Designing a nanobody against the VirB7 lipoprotein of Dysgonomonas hofstadii

The site on this target, a putative type IV secretion system lipoprotein, mixes hydrophobic side chains with charged and polar ones across several strands and loops. A binder must cover the greasy parts while making up for the hydrogen bonds to water that polar groups lose on burial. All structures and outcomes here come from a prediction model and may not match real binding.

Target sequence: MKKYILIFSILAILTACDKDPVEFVYSLHCIVVDQDGNDLLNPDTQGAIEISKIEIYYLKNGEFSKYYDRNLDSPKGYRVSKHELDDDHEYKCTFFLSPYEEYKGKKTLTIVKWNENESDTIVSEIHKDGGLAITTNFELNGSSDIEWIASRTFKLVKKR

Starting nanobody sequence: QVQLVESGGGSVQAGGSLRLSCAASGNTSSLHVMGWFRQGPGKEREGVASILRSADATYYTDSVKGRFTISQDNAKNTIYLQMNSLKPEDTAMYFCAGSTGFLGPLLSPKFYDYWGRGTQVTVSS

Computed backbone of the complex, before any changes:
């Protein structure tokens, strides 16, 4: 339930409304590979991403703000993990998308910065139905052409 | 280092159009956001438009929405400002700016690390 903490706290500030959502699905997962399929989230891979230097930014009030909440288990808004029970031992990055609908009407904008030269930008919408708030209608770097490999899990290819 | 060079400034009558260009050179791969600023006589430098290059995401100050369009050609490391329906109030020195970071307000000069020398735009009534 940690992925709801930030969003629930924001909605708690808004509890003057009688109809707050009770469930939030704002996370996405990705694998990151080079052109040859080598796992760039695996620290043993040549040219691997330095996991500790990943940063998440949200667009809010005409400003990019770096995500940080020291009260959470994943205070930088992402977690890289290896799924051993159900996986082919791939590393995946899980990150939370912005709850701020402040881009071109009712869209949200999230930046994942991998290092000084590499980032990816996700634009999304929030759909609310029956107490659920879920991010939908994704664009990756200005395109809806996203390589989904499972529900809410996509593939990124980076040159190495 | 990054160098920014503006072109396309000039004089035009009110209601006219101009297109500014800004070519970036040097270490441009770290240049994530670019924008246009302007400074009129006796005024502070103000943000006009910005673009997040990786996503083609654009922002405008209110006074130019619907009249100005920022765009880019990443193959040429160049951004543009198409200025239509120009007004005398648009008269200013126009500056290209670039940022290597993501932290901060997109229309504030403090967000940007690199600056061009500027190109003059003069709109006569």
């Amino acid at each position: 339930m940690k992925k709801y903490i930030l969003i629930f706290s924001i909605l708690a500030i808004l509890t003057a409304c009688d109809k707050d959502p009770v469930e939030f699905v704002y996370s996405l997962h990705c694998i990151v590979v080079d052109q040859d399929g080598n796992d760039l989230l695996n620290p043993d891979t040549q040219g691997a991403i330095e996991i500790s230097k990943i940063e998440i930014y949200y667009l809010k009030n005409g400003e990019f703000s770096k995500y940080y909440d020291r009260n959470l288990d994943s205070p930088k808004g992402y977690r890289v993990s290896k799924h051993e029970l159900d996986d082919d031992h791939e590393y995946k990055c899980t990150f939370f998308l912005s709850p701020y609908e402040e881009y071109k009407g009712k869209k949200t904008l999230t930046i994942v910065k991998w290092n000084e030269n590499e980032s990816d930008t996700i634009v999304s919408e929030i759909h609310k139905d029956g107490g659920l708030a879920i991010t939908t209608n994704f664009e990756l770097n200005g395109s809806s052409d996203i390589e989904w490999i499972a529900s809410r899990t996509f593939k990124l290819v980076k040159k190495r | 280092q990054v160098q920014l060079v503006e072109s396309g400034g000039g004089s035009v009558q009110a209601g006219g159009s101009l297109r500014l260009s800004c070519a970036a050179s040097g270490n441009t791969s770290s240049l994530h956001v670019m924008g246009w600023f302007r400074q009129g006589p006796g005024k502070e430098r103000e943000g006009v438009a910005s673009i997040l290059r990786s996503a083609d995401a654009t922002y405008y100050t209110d006074s130019v929405k619907g009249r100005f369009t920022i765009s880019q050609d990443n193959a040429k490391n160049t951004i543009y400002l198409q200025m239509n329906s120009l007004k005398p109030e648009d008269t200013a020195m126009y500056f290209c700016a670039g940022s290597t970071g993501f932290l901060g307000p997109l229309l504030s000069p403090k967000f940007y690390d690199y600056w061009g020398r500027g190109t003059q735009v003069t709109v006569s009534s």

Residues are numbered sequentially along each chain, not by an antibody scheme. Each candidate is made from, and compared with, the best design so far, called the template. Replacements are always in the nanobody, whose binding loops are CDR1, CDR2 and CDR3.

1. Ala57 in CDR2 rests against the target's Tyr103. What does Ala57Ile do? The predicted effect is strongly negative, and the starting design remains the template. The model cannot place this candidate reliably. The branched side chain may be hard to accommodate in this template, but no contacts are available to confirm that.

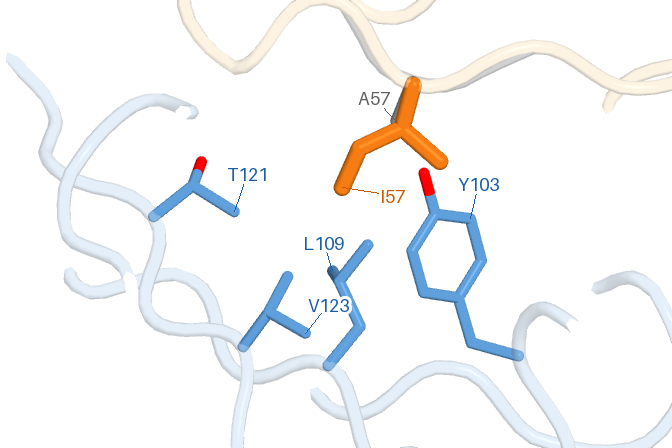
Ala57Ile near the target's Tyr103, Leu109, Thr121 and Val123, with the old side chain gray, the new one orange and target residues blue. Throughout, dashed lines are the polar contacts of just the one model drawn; the discussion ignores those that don't recur across predictions.

2. Leu52 in CDR2 lies against the target's Phe64, Ile111 and Thr121, and Pro105 in CDR3 against its Glu63. How do Leu52Trp and Pro105Arg fare together? The candidate is expected to be a much weaker binder and is dropped. No dependable complex emerges. Tryptophan could overfill the space that leucine occupies, although the two replacements cannot be judged separately here.

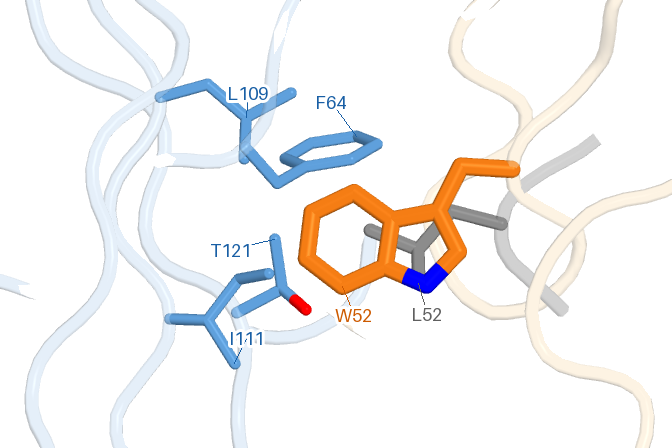
Leu52Trp beside the target's Phe64, Leu109, Ile111 and Thr121.

3. Ser29 in CDR1 grazes the target's Asn117. Leu106 in CDR3 contacts the target's Phe64 and forms a backbone hydrogen bond with its Gly62. What follows from Ser29Asp with Leu106Gly? The pair is predicted to be highly deleterious and is discarded. The binding arrangement becomes uncertain. Glycine removes a hydrophobic side chain and loosens the backbone, but the added negative charge could also contribute.

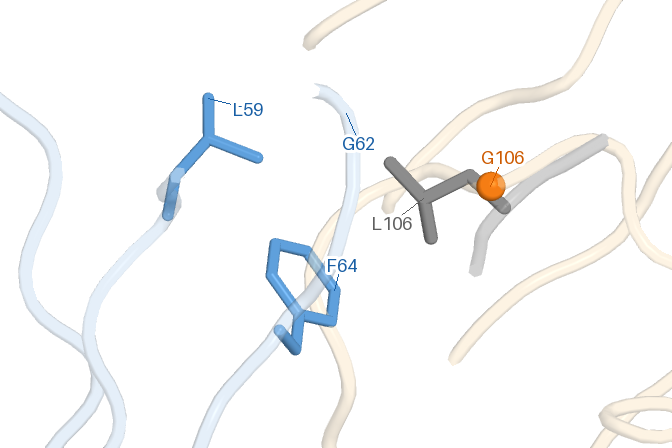
Leu106Gly with the target's Leu59, Gly62 and Phe64.

4. His32 in CDR1 hydrogen-bonds to the backbone of the target's Glu116 and leans on its Asn117, while the binder's Pro105 meets the target's Glu63. What happens with His32Tyr and Pro105Ser? This is a far poorer predicted binder, so the template stays. Its position on the target is unresolved. Tyrosine may not reproduce histidine's bonding geometry, or losing proline may leave CDR3 too flexible.

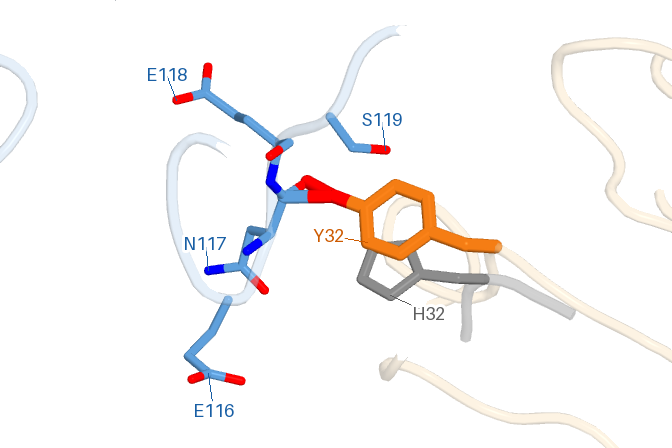
His32Tyr beside the target's Glu116, Asn117, Glu118 and Ser119.

5. Ser30 in CDR1 only brushes the target's Asn117, and Tyr59 in CDR2 has no lasting target contact. What is the effect of Ser30Asp with Tyr59Gly? Together they are predicted to be very harmful, and neither is kept. The model finds no convincing fit, which such sparse original contacts do not explain. Repulsion from nearby acidic target residues and loss of support for CDR2 are both possible.

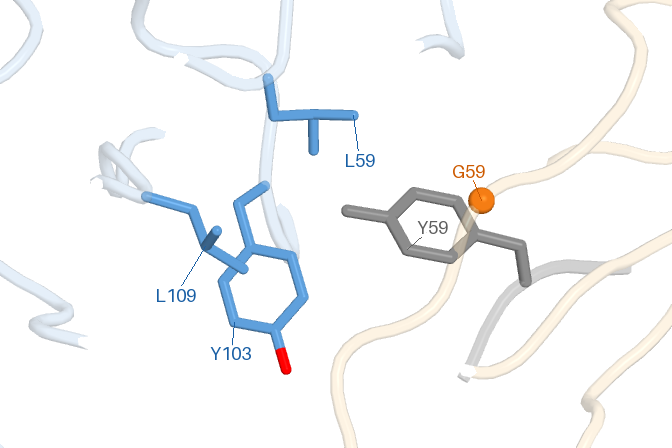
Tyr59Gly near the target's Leu59, Tyr103 and Leu109.

6. Leu103 in CDR3 makes glancing contact with the target's Tyr57, Phe64 and Lys66. How does Leu103Gln compare? It is predicted to be beneficial and becomes the template. Gln103 hydrogen-bonds to the backbone of the target's Lys66. The likely gain comes from exchanging a little-used hydrophobic group for an amide that can reach a polar partner.

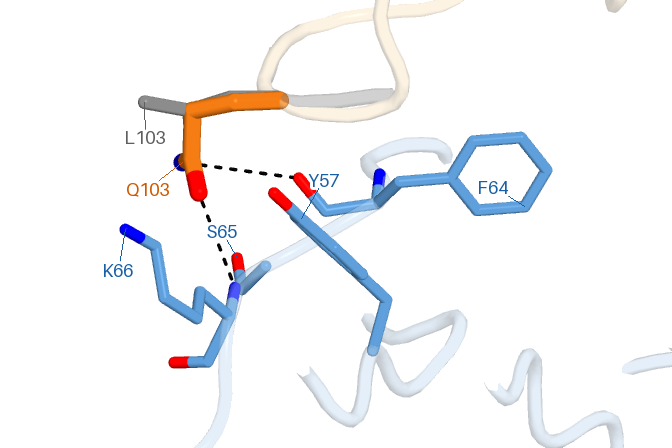
Leu103Gln among the target's Tyr57, Phe64, Ser65 and Lys66.

7. The binder's Leu106 still sits against the target's Phe64, with its backbone bonded to the target's Gly62. What does Leu106Tyr bring? The predicted effect is sharply negative, and leucine stays. No trustworthy placement is found. A rigid ring with a hydroxyl may fit this spot less readily than leucine does.

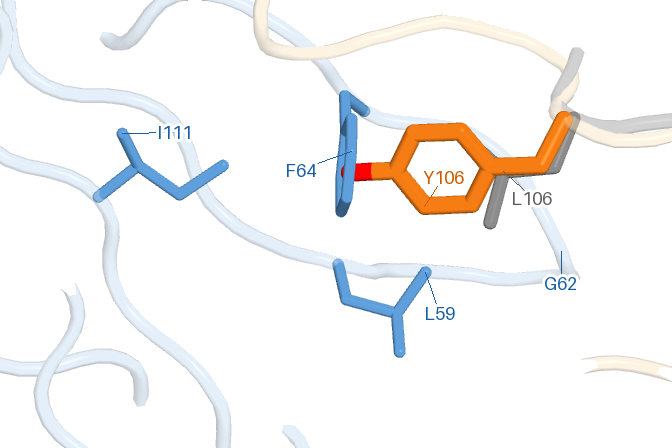
Leu106Tyr near the target's Leu59, Gly62, Phe64 and Ile111.

8. The binder's Gln103 is hydrogen-bonded to the backbone of the target's Lys66. How does Gln103Phe fare? A much weaker binder is expected, so glutamine is retained. The model no longer settles on a complex. Like the original leucine, phenylalanine cannot supply the side-chain hydrogen bond, and its bulk may add a further cost.

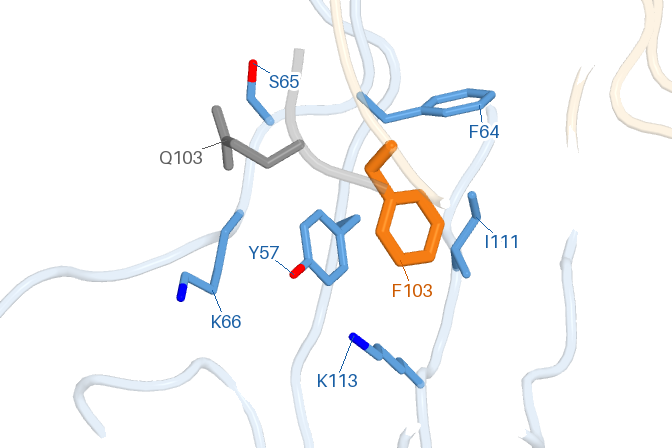
Gln103Phe with the target's Tyr57, Phe64, Lys66 and Lys113.

9. Thr58 in CDR2 lightly touches the target's Tyr103 and Lys104. What comes of Thr58Trp? It is predicted to be strongly deleterious and is set aside. The docking is unreliable. The large indole might crowd the target or disturb CDR2, though threonine's faint contacts offer little explanation.

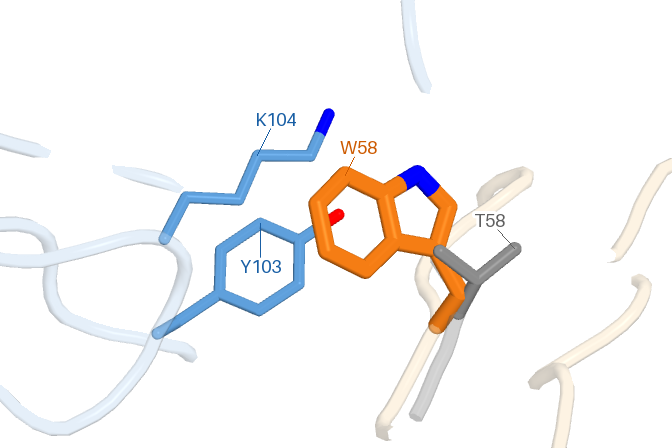
Thr58Trp beside the target's Tyr103 and Lys104.

10. Phe111 in the binder's CDR3 has no persistent contact with the target. What does Phe111Met do? The candidate is a poorer predicted binder and is not kept. Methionine makes no regular contact either, so the interface does not account for the loss. The aromatic ring may help hold CDR3 in shape.

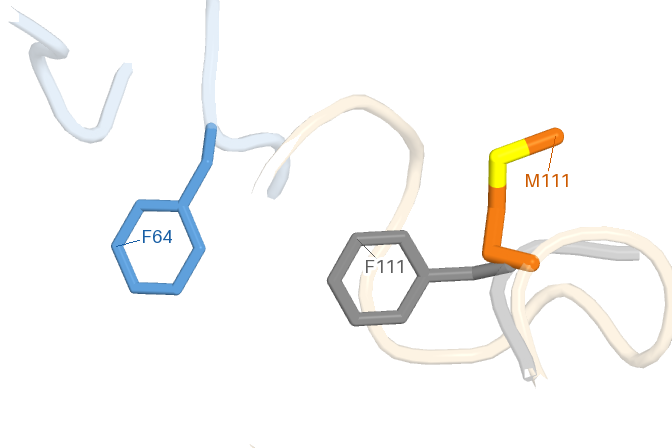
Phe111Met with the target's Phe64.

11. The binder's Ala57 touches the target's Tyr103, and its Pro105 touches the target's Glu63. How do Ala57Ile and Pro105Arg perform in a template carrying Gln103? The combination is predicted to be helpful, and both are carried forward. Ile57 reaches the target's Leu109 as well as Tyr103. Arg105 lies against the target's Glu63, forms a salt bridge with it and hydrogen-bonds to the backbone of Asn61. Added hydrophobic contact and charge pairing are plausible reasons, but neither can take sole credit. Both replacements appeared in much poorer predicted binders (candidates 1 and 2), so their value seems to depend on the surrounding sequence.

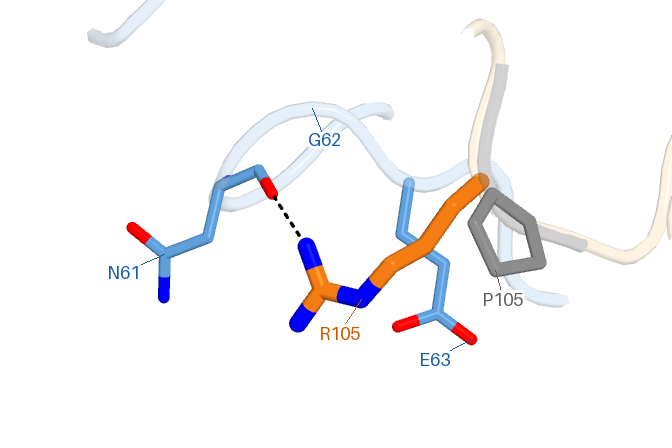
Pro105Arg beside the target's Asn61, Gly62 and Glu63.

12. The binder's Tyr59 now contacts the target's Gly62, and Gly104 in CDR3 pairs backbone to backbone with the target's Phe64. What results from Tyr59Trp with Gly104Ser? The predicted effect is heavily negative, leaving the template unchanged. No credible binding mode appears. Even a small side chain at 104 might hinder the backbone pairing, but the larger ring at 59 could equally be responsible.

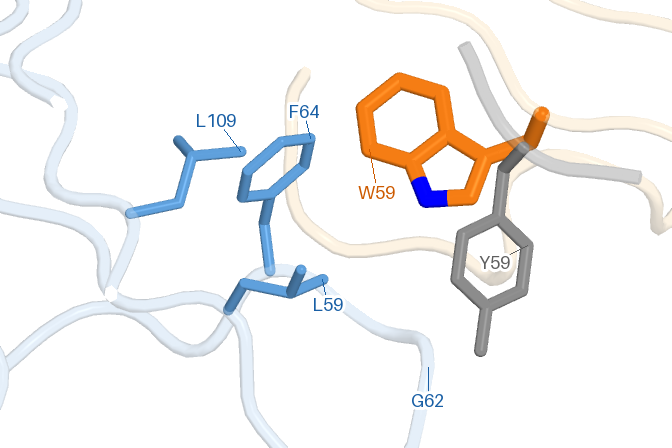
Tyr59Trp near the target's Leu59, Gly62, Phe64 and Leu109.

13. Ser54 in CDR2 hydrogen-bonds to the target's Thr121. What does Ser54Asn change? This candidate is expected to be a much stronger binder and takes over as the template. Asn54 keeps a bond to the target's Thr121, bonds to both the side chain and backbone of Ser119, and rests on Asn141. In CDR1, Ser29 and Ser30 engage the target's Asn117, and His32 reaches its Glu118. The binder's Tyr59 contact and Leu106 backbone bond with the target's Gly62 are lost. The longer amide, both a donor and an acceptor, probably anchors CDR2 in a way that also seats CDR1 more closely.

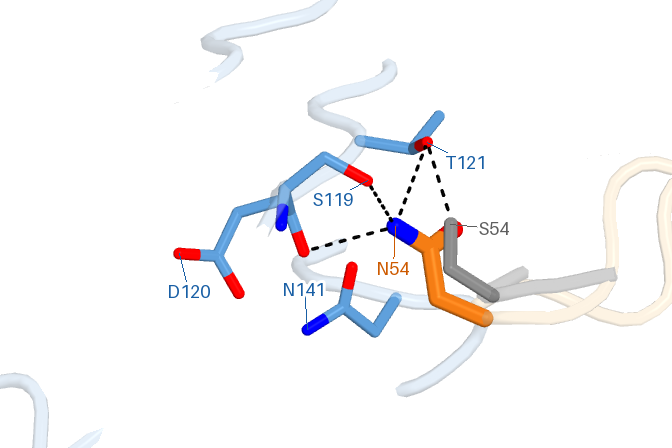
Ser54Asn among the target's Ser119, Asp120, Thr121 and Asn141.

14. The backbone of the binder's Ser30 now hydrogen-bonds to the target's Asn117. How does Ser30Thr fare? It is predicted to be very harmful, and serine stays. The nanobody shifts, and Thr30 has no stable contact. Its Ser29 loses the target's Asn117, and its His32 loses the bond to the target's Glu116. The binder's Leu52 gains contact with the target's Phe64 and Leu109, apparently without compensating. Threonine's branching may disfavor the loop shape that this polar network needs.

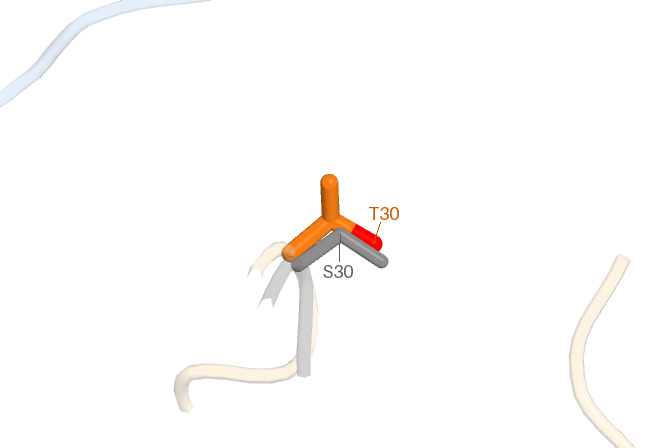
Close-up of Ser30Thr in the nanobody.

15. The binder's Tyr59 now skims the target's Leu59, Phe64, Tyr103 and Leu109. Phe102 in CDR3 presses against the target's Tyr57, Ile111, Lys113 and Ser119. What do Tyr59Asn and Phe102Leu do together? They give a far poorer predicted binder and are rejected. Asn59 has no consistent contact, and Leu102 keeps its predecessor's partners except Ser119. The binder's His32 also loses its packing against the target's Glu118 and Ser119, and Arg105 its bond to the target's Gly62. Smaller side chains may leave the interface underfilled, though the blame cannot be divided.

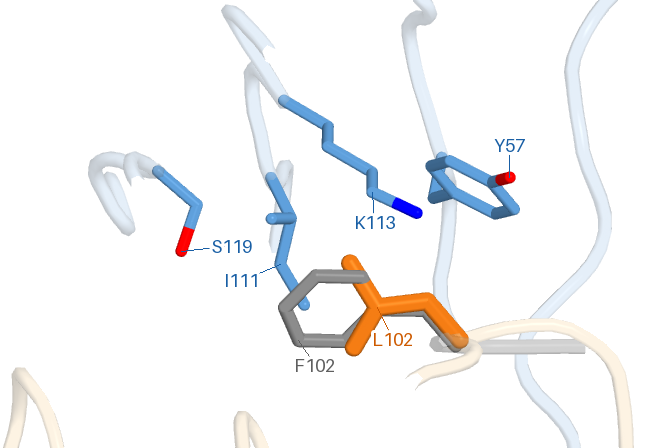
Phe102Leu against the target's Tyr57, Ile111, Lys113 and Ser119.

16. Gly101 in CDR3 just reaches the target's Lys113. What is the effect of Gly101Leu? The replacement is predicted to be severely deleterious and is not adopted. Leu101 finds no steady partner, and the nanobody moves. CDR2 picks up contacts, including a backbone bond from Asn54 to the target's Gly142, but Ser29 and Ser30 let go of the target's Asn117. Glycine's small size or conformational freedom probably permits the template's fit.

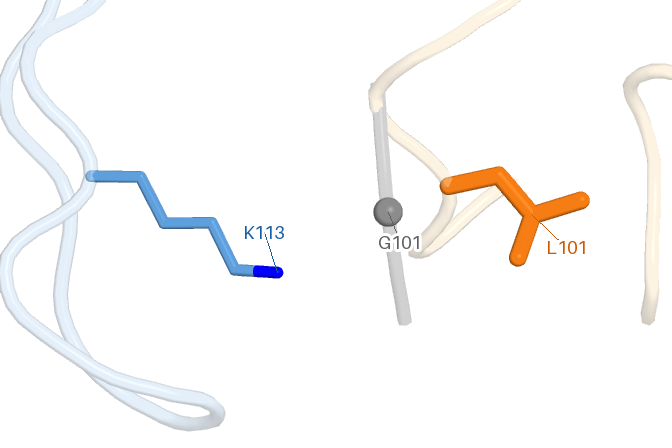
Gly101Leu with the target's Lys113.

17. The binder's Asn54 bonds to the target's Ser119 and Thr121 and touches its Asn141, while the binder's Leu106 contacts the target's Phe64. How do Asn54Tyr and Leu106Gly compare? The candidate is expected to bind far more weakly and is discarded. Its orientation cannot be established. Tyrosine is unlikely to reproduce the compact amide's bonds, and glycine gives up hydrophobic contact, so either could explain the result.

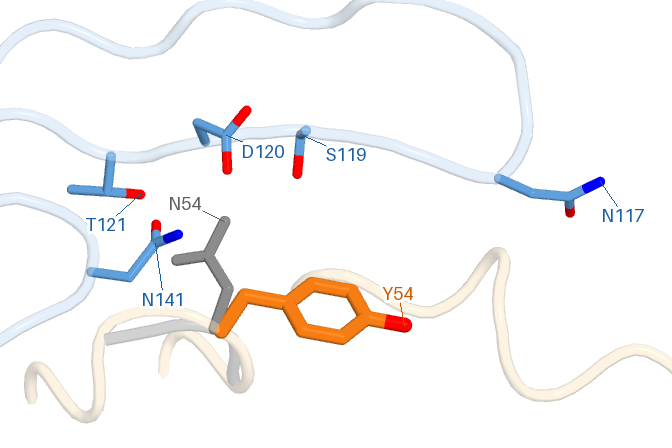
Asn54Tyr near the target's Asn117, Ser119, Thr121 and Asn141.

18. The binder's Ser29 touches and hydrogen-bonds to the target's Asn117. Its His32 lies along the target's Asn117, Glu118 and Ser119, bonding to Ser119 and the Glu116 backbone. What follows from Ser29Asn with His32Ser? The predicted effect is negative, and the template stands. Asn29 still touches Asn117 but lacks the bond, and Ser32 has no sustained contact. The binder's Asn54 gains a bond to the target's Asn141, while Arg105 loses hold of the target's Gly62. A thinner CDR1 network is the likely cause, though neither replacement is tested alone.

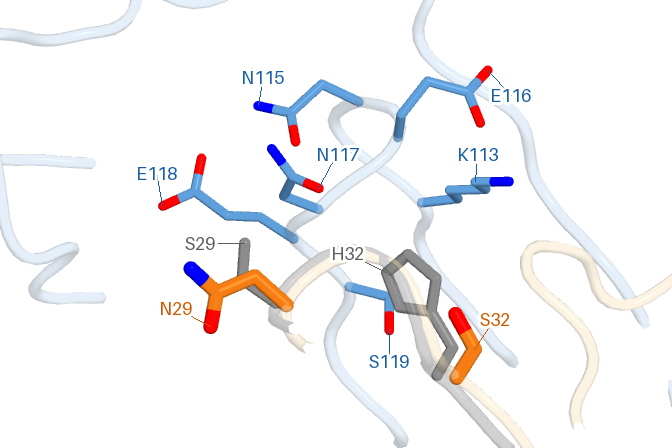
His32Ser and Ser29Asn near the target's Glu116, Asn117, Glu118 and Ser119.

The best design overall is candidate 13, which carries Ser54Asn, Ala57Ile, Leu103Gln and Pro105Arg. It is a far better predicted binder than the starting nanobody, and its interface is modelled with confidence.

Final nanobody sequence: QVQLVESGGGSVQAGGSLRLSCAASGNTSSLHVMGWFRQGPGKEREGVASILRNADITYYTDSVKGRFTISQDNAKNTIYLQMNSLKPEDTAMYFCAGSTGFQGRLLSPKFYDYWGRGTQVTVSS

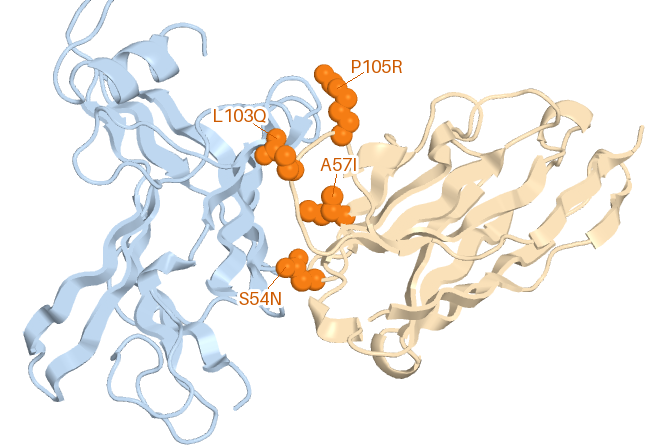
The final complex, with the target pale blue, the nanobody pale orange and the side chains that differ from the start as orange spheres.

The predictions favor a hydrophobic center flanked by well-placed hydrogen bonds. In the center, the binder's Phe102 and Leu52 cover the target's Ile111, and Leu106 meets its Phe64. The binder's Ile57 adds contact with the target's Tyr103 and Leu109, although it is favored only in the sequence that also has Gln103 and Arg105.

On one flank, the target's stretch from Asn61 to Lys66 offers backbone partners, met by the binder's Gln103, Gly104 and Arg105. Arginine also suits the acidic Glu63, though the salt bridge seen in candidate 11 is not retained in the final model. On the other flank, the target's Glu116 to Thr121 takes compact polar groups: Ser29, Ser30, His32 and Asn54. The amides at binder positions 54 and 103 have the clearest support, since each improves the prediction on its own.

The predictions disfavor branching at binder position 30, a leucine in place of Gly101, large rings at 58, 103 and 106, and methionine in place of Phe111. Paired replacements also suggest, less certainly, avoiding acidic residues in CDR1, extra bulk at 52 and 54, and smaller side chains at 32, 59, 102 and 106.